The target is a 4'-phosphopantetheinyl transferase from unclassified Streptococcus, and the binder is a nanobody, with residues in both chains numbered sequentially from the first one shown.

Target sequence: MIYGHGIDIQNFERTRVLLEKYDSIMVDLIYTENEWKFIKQCNTDCIFRATLLFSLKESASKALGTGFRGIKYSDIEIKIEKQAYILNIKEGLFKDNFNALLSFTCDRNNIYTSVILEVEYE

Starting nanobody sequence: QVQLVESGGGSVQAGGSLRLSCAASGVDFGRIVMGWFRQAPGKQREFVAAININTGSTYYADSVKGRFTITRDNAKNTMYLQMDSLKPEDTAVYYCNARELLSDLGVEDYWGQGTQVTVSS

The predicted pose of the binder on its target:
Amino acid sequence: MIYGHGIDIQNFERTRVLLEKYDSIMVDLIYTENEWKFIKQCNTDCIFRATLLFSLKESASKALGTGFRGIKYSDIEIKIEKQAYILNIKEGLFKDNFNALLSFTCDRNNIYTSVILEVEYE
Amino acid sequence: QVQLVESGGGSVQAGGSLRLSCAASGVDFGRIVMGWFRQAPGKQREFVAAININTGSTYYADSVKGRFTITRDNAKNTMYLQMDSLKPEDTAVYYCNARELLSDLGVEDYWGQGTQVTVSS
């Protein structure tokens, strides 16, 4: 059963400005240690990874219907498994267990993300 | 709305201690970093300390490292700045700050009205 759906758009340049201006403080607000490690492993596109993960979290918060009112960015963690992005919501935060379906695309300037949350059982 | 109210300022002799408090309302979002800035007469406002609400990680200006400690009490929505080994150079108005990350990666700053700290020689 579909619990919710969220979409989001984020600009690559705004990400770069934020990370350059607000260094480790904003990084720690947004990204888990594992996510930041993934972003930093890039050879050519740390800004792409940072923007994608932020946008996925925004889409997820809209799918939850909460935004980030009462939940934290670190309560949503994206991991890479077998060439796929996997979105996890912190255990015990909601009564339901969610399965997350992710999609994204980009153009030169922006990334567009979509998150559908399904209840694990009906 | 975010509202920030500082307290605990005052006058002390060099080498003394003060503890500042910032009572916050409207800060239940996971998008806010809390901190302290200060402004001495005739100078620009400068960063003192910050705390990440998520992790509890702390950040300090070089001029205060080892002397100042920022802490939080999330249950009371209150942030503290313990200031030890105070120097005349620490004399300033101290401002509580909340920095909100917007959903489009913008940043919005909220400020308290400030509390005066005066350190005499």

Everything below, structures and outcomes alike, is computed by models; nothing has been measured at the bench.

The first design makes one substitution, L101W, in CDR3 of the binder. Compared with the parent, it is predicted to give much looser binding. In the parent, L101 sits among the target's M26, L29, I30, F54 and Y73, a largely greasy group. The model cannot place W101 reliably there. Tryptophan is also nonpolar, so the likelier problem is its size: it is probably too bulky for the space leucine fills. The parent stays as it was.

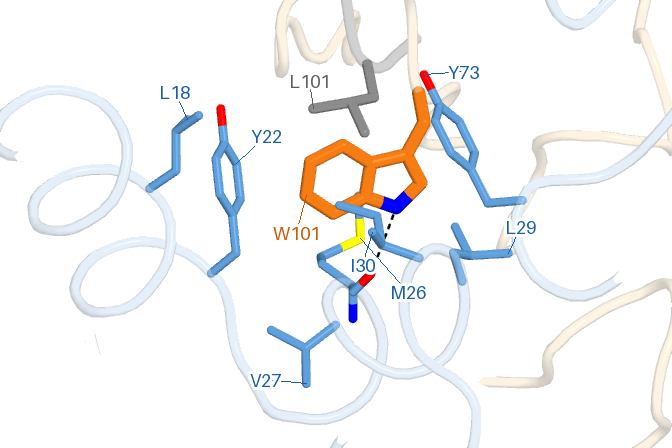
Close-up of L101W, with the old side chain gray, the new one orange and target residues, including M26, L29, I30 and Y73, blue. In every panel, a dashed line is a polar contact in that particular model; some don't hold up in repeat predictions, and the text doesn't count them.

The next design combines N52L in CDR2 with L105M in CDR3. Binding to the target rises, per model. N52 starts with a side-chain hydrogen bond to the backbone of the target's D28; L52 gives that up and lies against I25, D28 and L29 instead. L105 touches R14, T15, L18 and F54, while M105 keeps only T15 and F54. A plausible reason for the gain is the new nonpolar contact of L52 with I25 and L29, but the two substitutions arrive together and neither can claim the credit. Both are carried into the new parent.

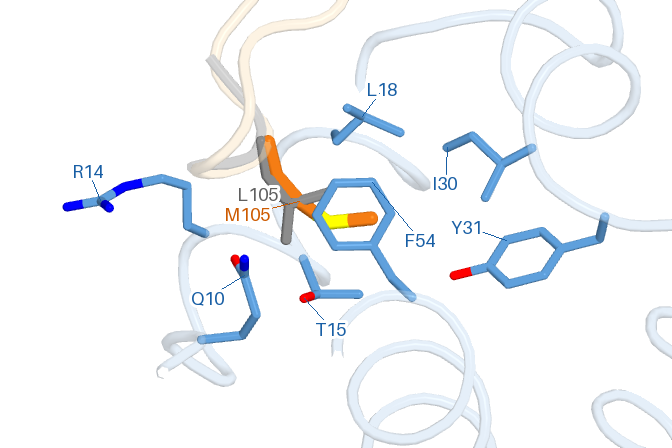
Close-up of L105M, one of this design's two substitutions, near target residues T15, L18 and F54.

Now take R31L in CDR1 together with Y59K in CDR2. This variant should bind the target far less tightly than the parent, by the model's estimate. R31 lies against the target's F68, and Y59 rests on I25 and hydrogen-bonds to D28. Neither replacement gets a reliable position. The pair may suffer from losing the aromatic ring and hydrogen bond of Y59, though this design cannot separate that from the loss of the charged R31. The parent is kept.

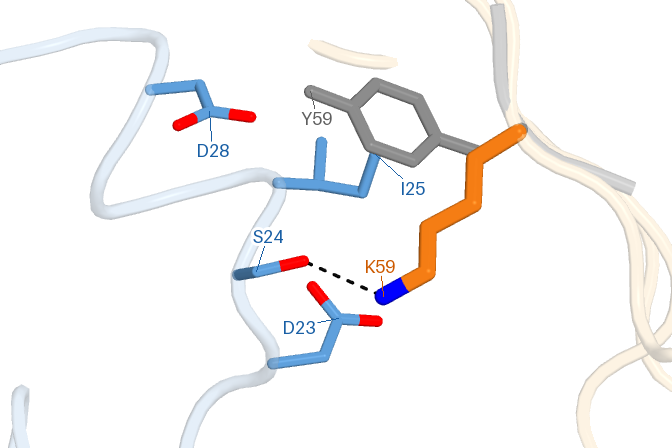
Close-up of Y59K, near target residues S24, I25 and D28.

D28N changes a CDR1 residue of the binder, not to be confused with the target's own D28. If the parent is edited this way, it is predicted to bind the target more strongly. The binder's D28 rests on the target's R69; N28 makes only slight contact with F68 and R69. The substitution removes a negative charge beside a positive one, which would ordinarily cost something, so the contacts do not explain the gain. N28 joins the parent all the same.

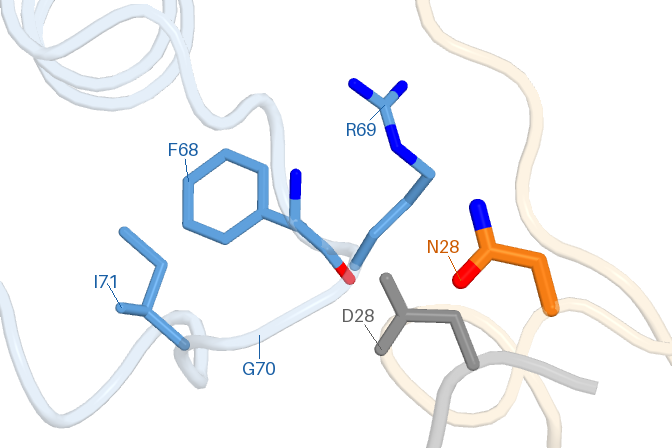
Close-up of D28N in the binder, near target residues F68, R69, G70 and I71.

The same position changes again in N28K, paired with Y59K. What follows for binding is, by prediction, severe impairment. N28 had only its light touch on F68 and R69, while Y59 was packed on I25 and D28 of the target and hydrogen-bonded to D28. The model places neither lysine with confidence. K28 would bring a positive charge near the positive R69, which may be unfavorable, but Y59K changes at the same time and the blame cannot be divided. The parent is unchanged.

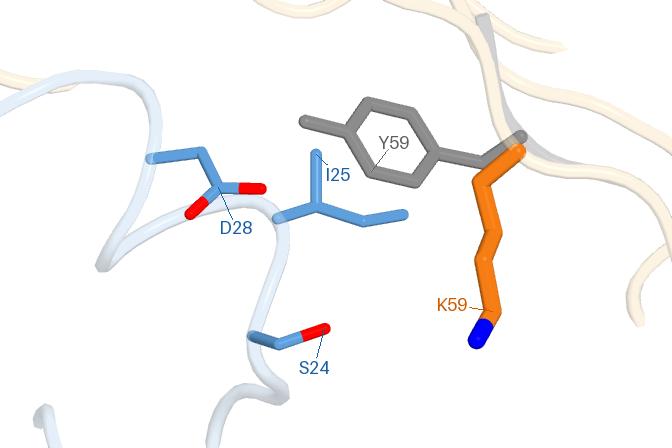
Close-up of Y59K, with the variant laid onto the earlier design's pose, near target residues S24, I25 and D28.

Two neighbors in CDR3 change next: D104F and M105T. Compared with the parent, the pair is predicted to produce much looser binding. D104 forms a salt bridge with the target's R14; F104 keeps only a hydrogen bond from its backbone to R14. M105 packs on T15, L18 and F54, whereas T105 holds no steady contact. L101 picks up L18, which evidently does not compensate. Losing a charge pair and a nonpolar side chain together could account for the drop, without showing which matters more. The parent stands.

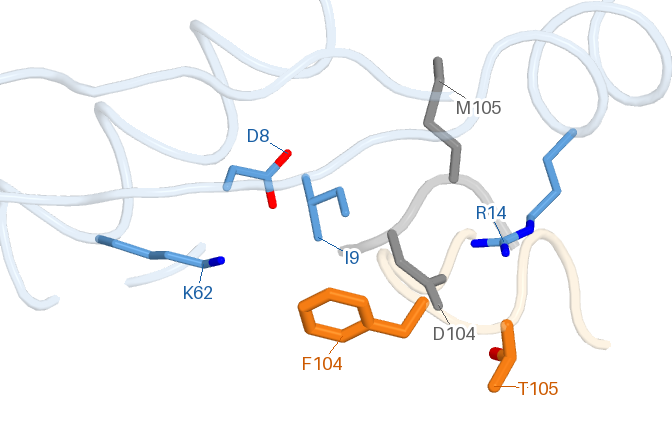
Close-up of D104F and M105T, with the old binder laid onto the new pose, near target residues D8, I9, R14 and K62.

R99Y swaps a charged residue for an aromatic one in CDR3. Binding to the target drops steeply, per model. R99 lies along the target's Y22 and M26, and Y99 has no dependable placement. Tyrosine is a reasonable partner for such residues in general, so the contacts show what is lost but not why the ring fails to replace it. The parent keeps R99.

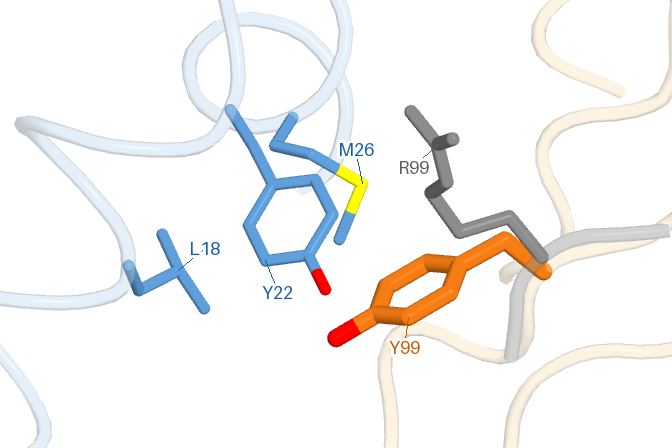
Close-up of R99Y, with the variant laid onto the earlier design's pose, near target residues L18, Y22 and M26.

Y59F is a finer test of CDR2, since it removes a single hydroxyl group. The variant should bind the target less tightly than the parent, according to the model. F59 still packs on the target's I25 and D28, but the hydrogen bond to D28 is gone. D104 gains a backbone hydrogen bond to R14, yet the prediction still falls. The missing hydrogen bond is the natural suspect, because the ring and its packing remain. The parent retains Y59.

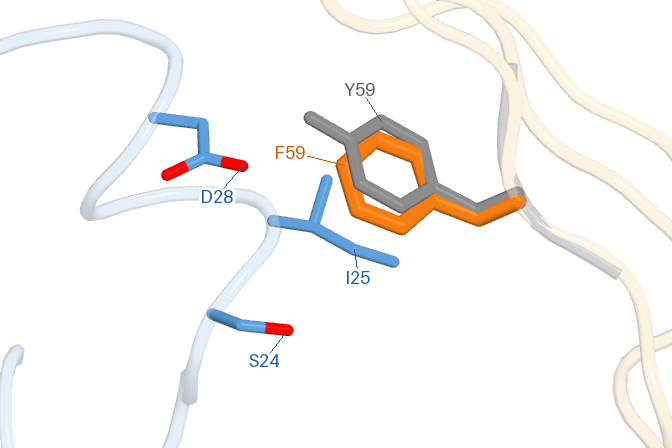
Close-up of Y59F, near target residues S24, I25 and D28.

With F29S, a large aromatic residue in CDR1 becomes a small polar one. If the parent is edited this way, it is expected to bind about as strongly as before. Neither F29 nor S29 has a steady contact with the target here, so there is probably little at the interface to gain or lose. The substitution is not carried forward.

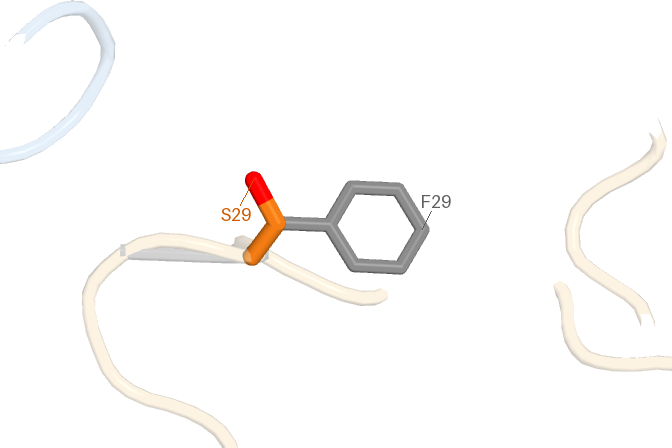
Close-up of F29S in the binder, with no target residue close enough to be drawn.

L102G strips the side chain from a CDR3 residue next to L101. What follows for binding is predicted to be almost no net effect. L102 only grazes the target's F54, and G102 does the same. A side chain that contributes so little contact can apparently be removed cheaply, in contrast to its neighbor. The parent keeps L102.

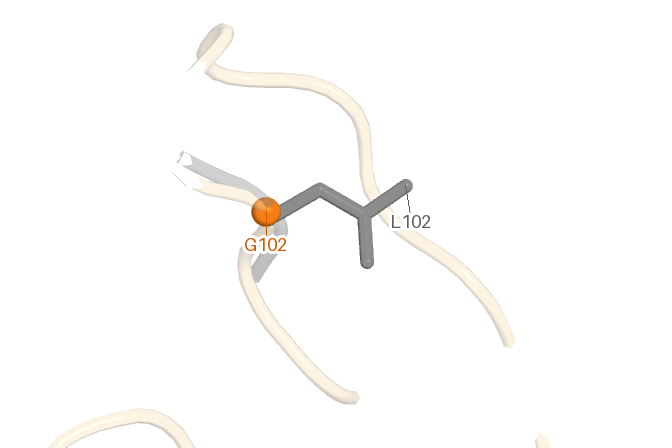
Close-up of L102G in the binder, with no target residue close enough to be drawn.

V33A in CDR1 and L52N in CDR2 come together, the second restoring the starting residue. Compared with the parent, they are predicted to produce looser binding. V33 packs on the target's I25; the smaller A33 makes only faint contact with I25, M26 and L29. L52 packs on D28 and L29, while N52 returns to a side-chain hydrogen bond with the backbone of D28. A50 gains I25, and Y59 loses its packing on D28. Reduced nonpolar contact probably contributes, but the two effects cannot be told apart. The parent remains.

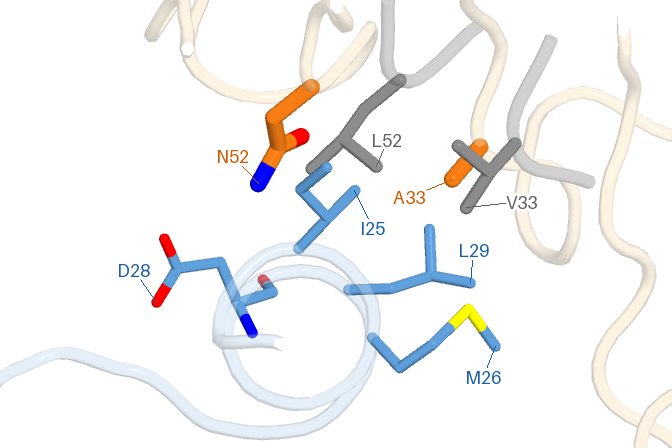
Close-up of V33A and L52N, near target residues I25, M26, D28 and L29.

N54P, also in CDR2, replaces a polar side chain with a nonpolar one. Binding to the target rises, per model. N54 packs on the target's K72; P54 keeps that contact and adds L29, while neighboring T55 also comes to rest on K72. The extra contact with nonpolar L29 is a reasonable explanation. P54 enters the parent.

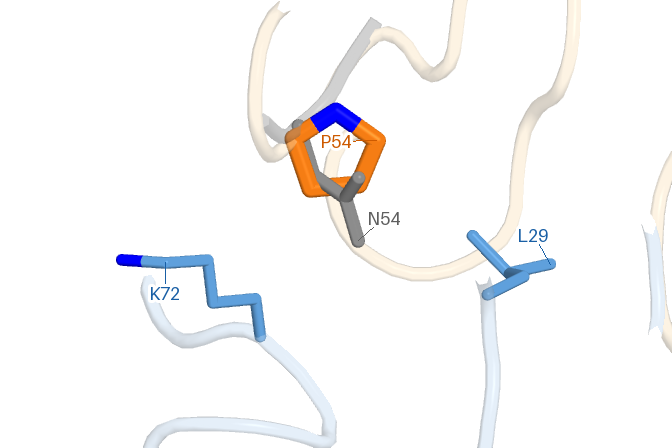
Close-up of N54P, near target residues L29 and K72.

Y59L returns to the tyrosine of CDR2, this time removing both ring and hydroxyl. The variant should bind the target much less tightly than the parent, by prediction. L59 still touches I25 but loses both the packing on D28 and the hydrogen bond to it. The backbone hydrogen bond between the binder's G30 and the target's F68 disappears too. Leucine is nonpolar and cannot replace the hydroxyl's hydrogen bond, which likely explains part of the loss. The parent is unchanged.

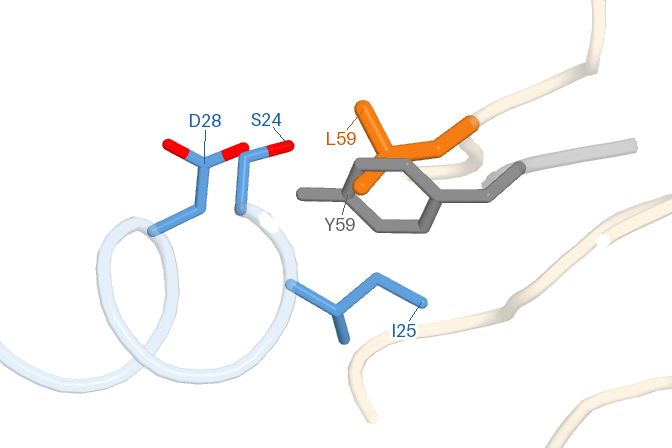
Close-up of Y59L, near target residues S24, I25 and D28.

L101P puts a smaller, more rigid residue at the CDR3 position examined first. If the parent is edited this way, it is predicted to bind the target far less strongly. P101 still meets M26, L29 and Y73 but loses I30 and F54, and R31 loses its packing on F68. Proline probably fills the space less completely than leucine. L101 stays in the parent.

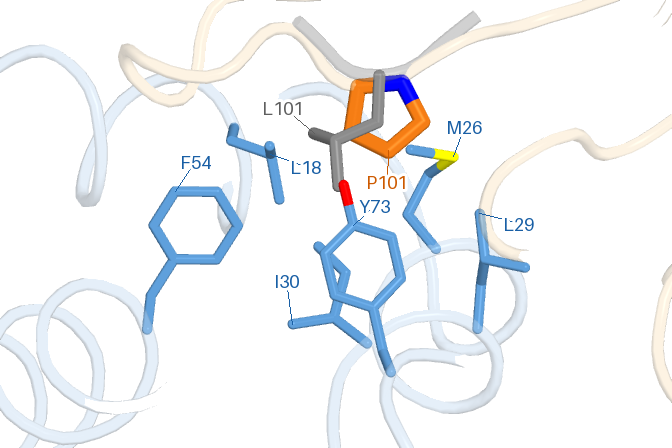
Close-up of L101P, near target residues M26, L29, I30, F54 and Y73.

D104M tests the acidic CDR3 position without altering its neighbor. What follows for binding is impairment, as the model sees it. D104 packs on the target's R14 and forms a salt bridge with it; M104 has only a backbone hydrogen bond to R14. Methionine is uncharged, so the lost charge pairing is the likely cause. The parent keeps D104.

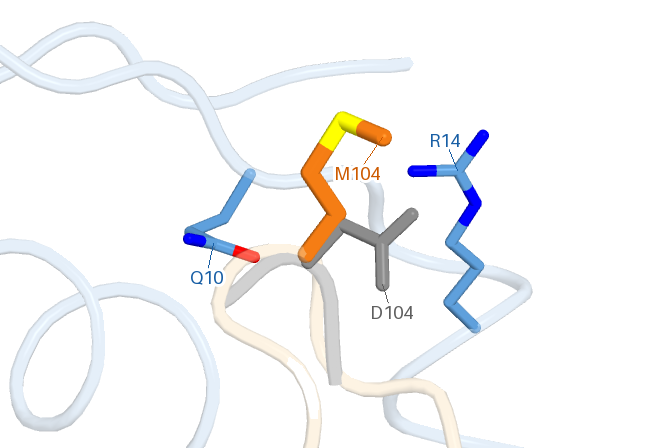
Close-up of D104M, near target residues Q10 and R14.

The best design overall is therefore the parent carrying D28N, N52L, N54P and L105M, and it is predicted to bind far better than the starting nanobody.

Final nanobody sequence: QVQLVESGGGSVQAGGSLRLSCAASGVNFGRIVMGWFRQAPGKQREFVAAILIPTGSTYYADSVKGRFTITRDNAKNTMYLQMDSLKPEDTAVYYCNARELLSDMGVEDYWGQGTQVTVSS

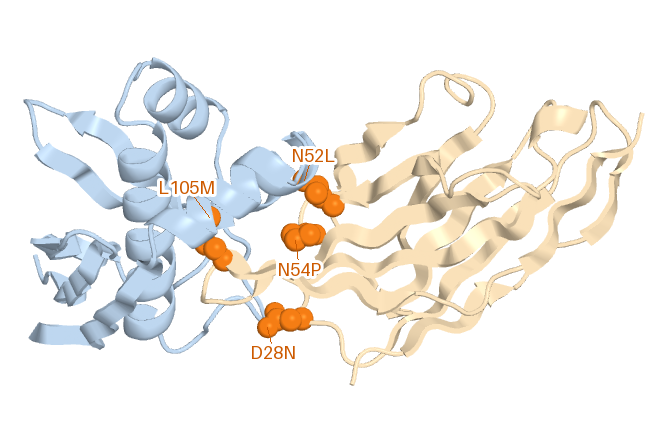
The whole final complex, with the target pale blue, the binder pale orange and the side chains that differ from the start shown as orange spheres.

What does this target want from a binder? At position 101, the predictions favor leucine among M26, L29, I30, F54 and Y73; both a bulkier and a more compact replacement fare badly. At 59 they favor tyrosine, whose ring and hydroxyl both seem to serve I25 and D28. At 104 they favor an acid facing R14, and at 99 arginine over tyrosine, for reasons that remain unclear. Nonpolar residues look useful at 54, where proline reaches L29, and probably at 33, 52 and 105, though those three were changed only in combination. Asparagine is favored over aspartate at 28, without a clear explanation, and lysine there is suspect but never tested alone. R31 appears worth keeping for F68 and its salt bridge with E58, with the same caution. Positions 29 and 102 look tolerant. Above all, the predictions advise against giving up the hydrogen bond at 59 or the charge at 104, and against changing the size of the side chain at 101.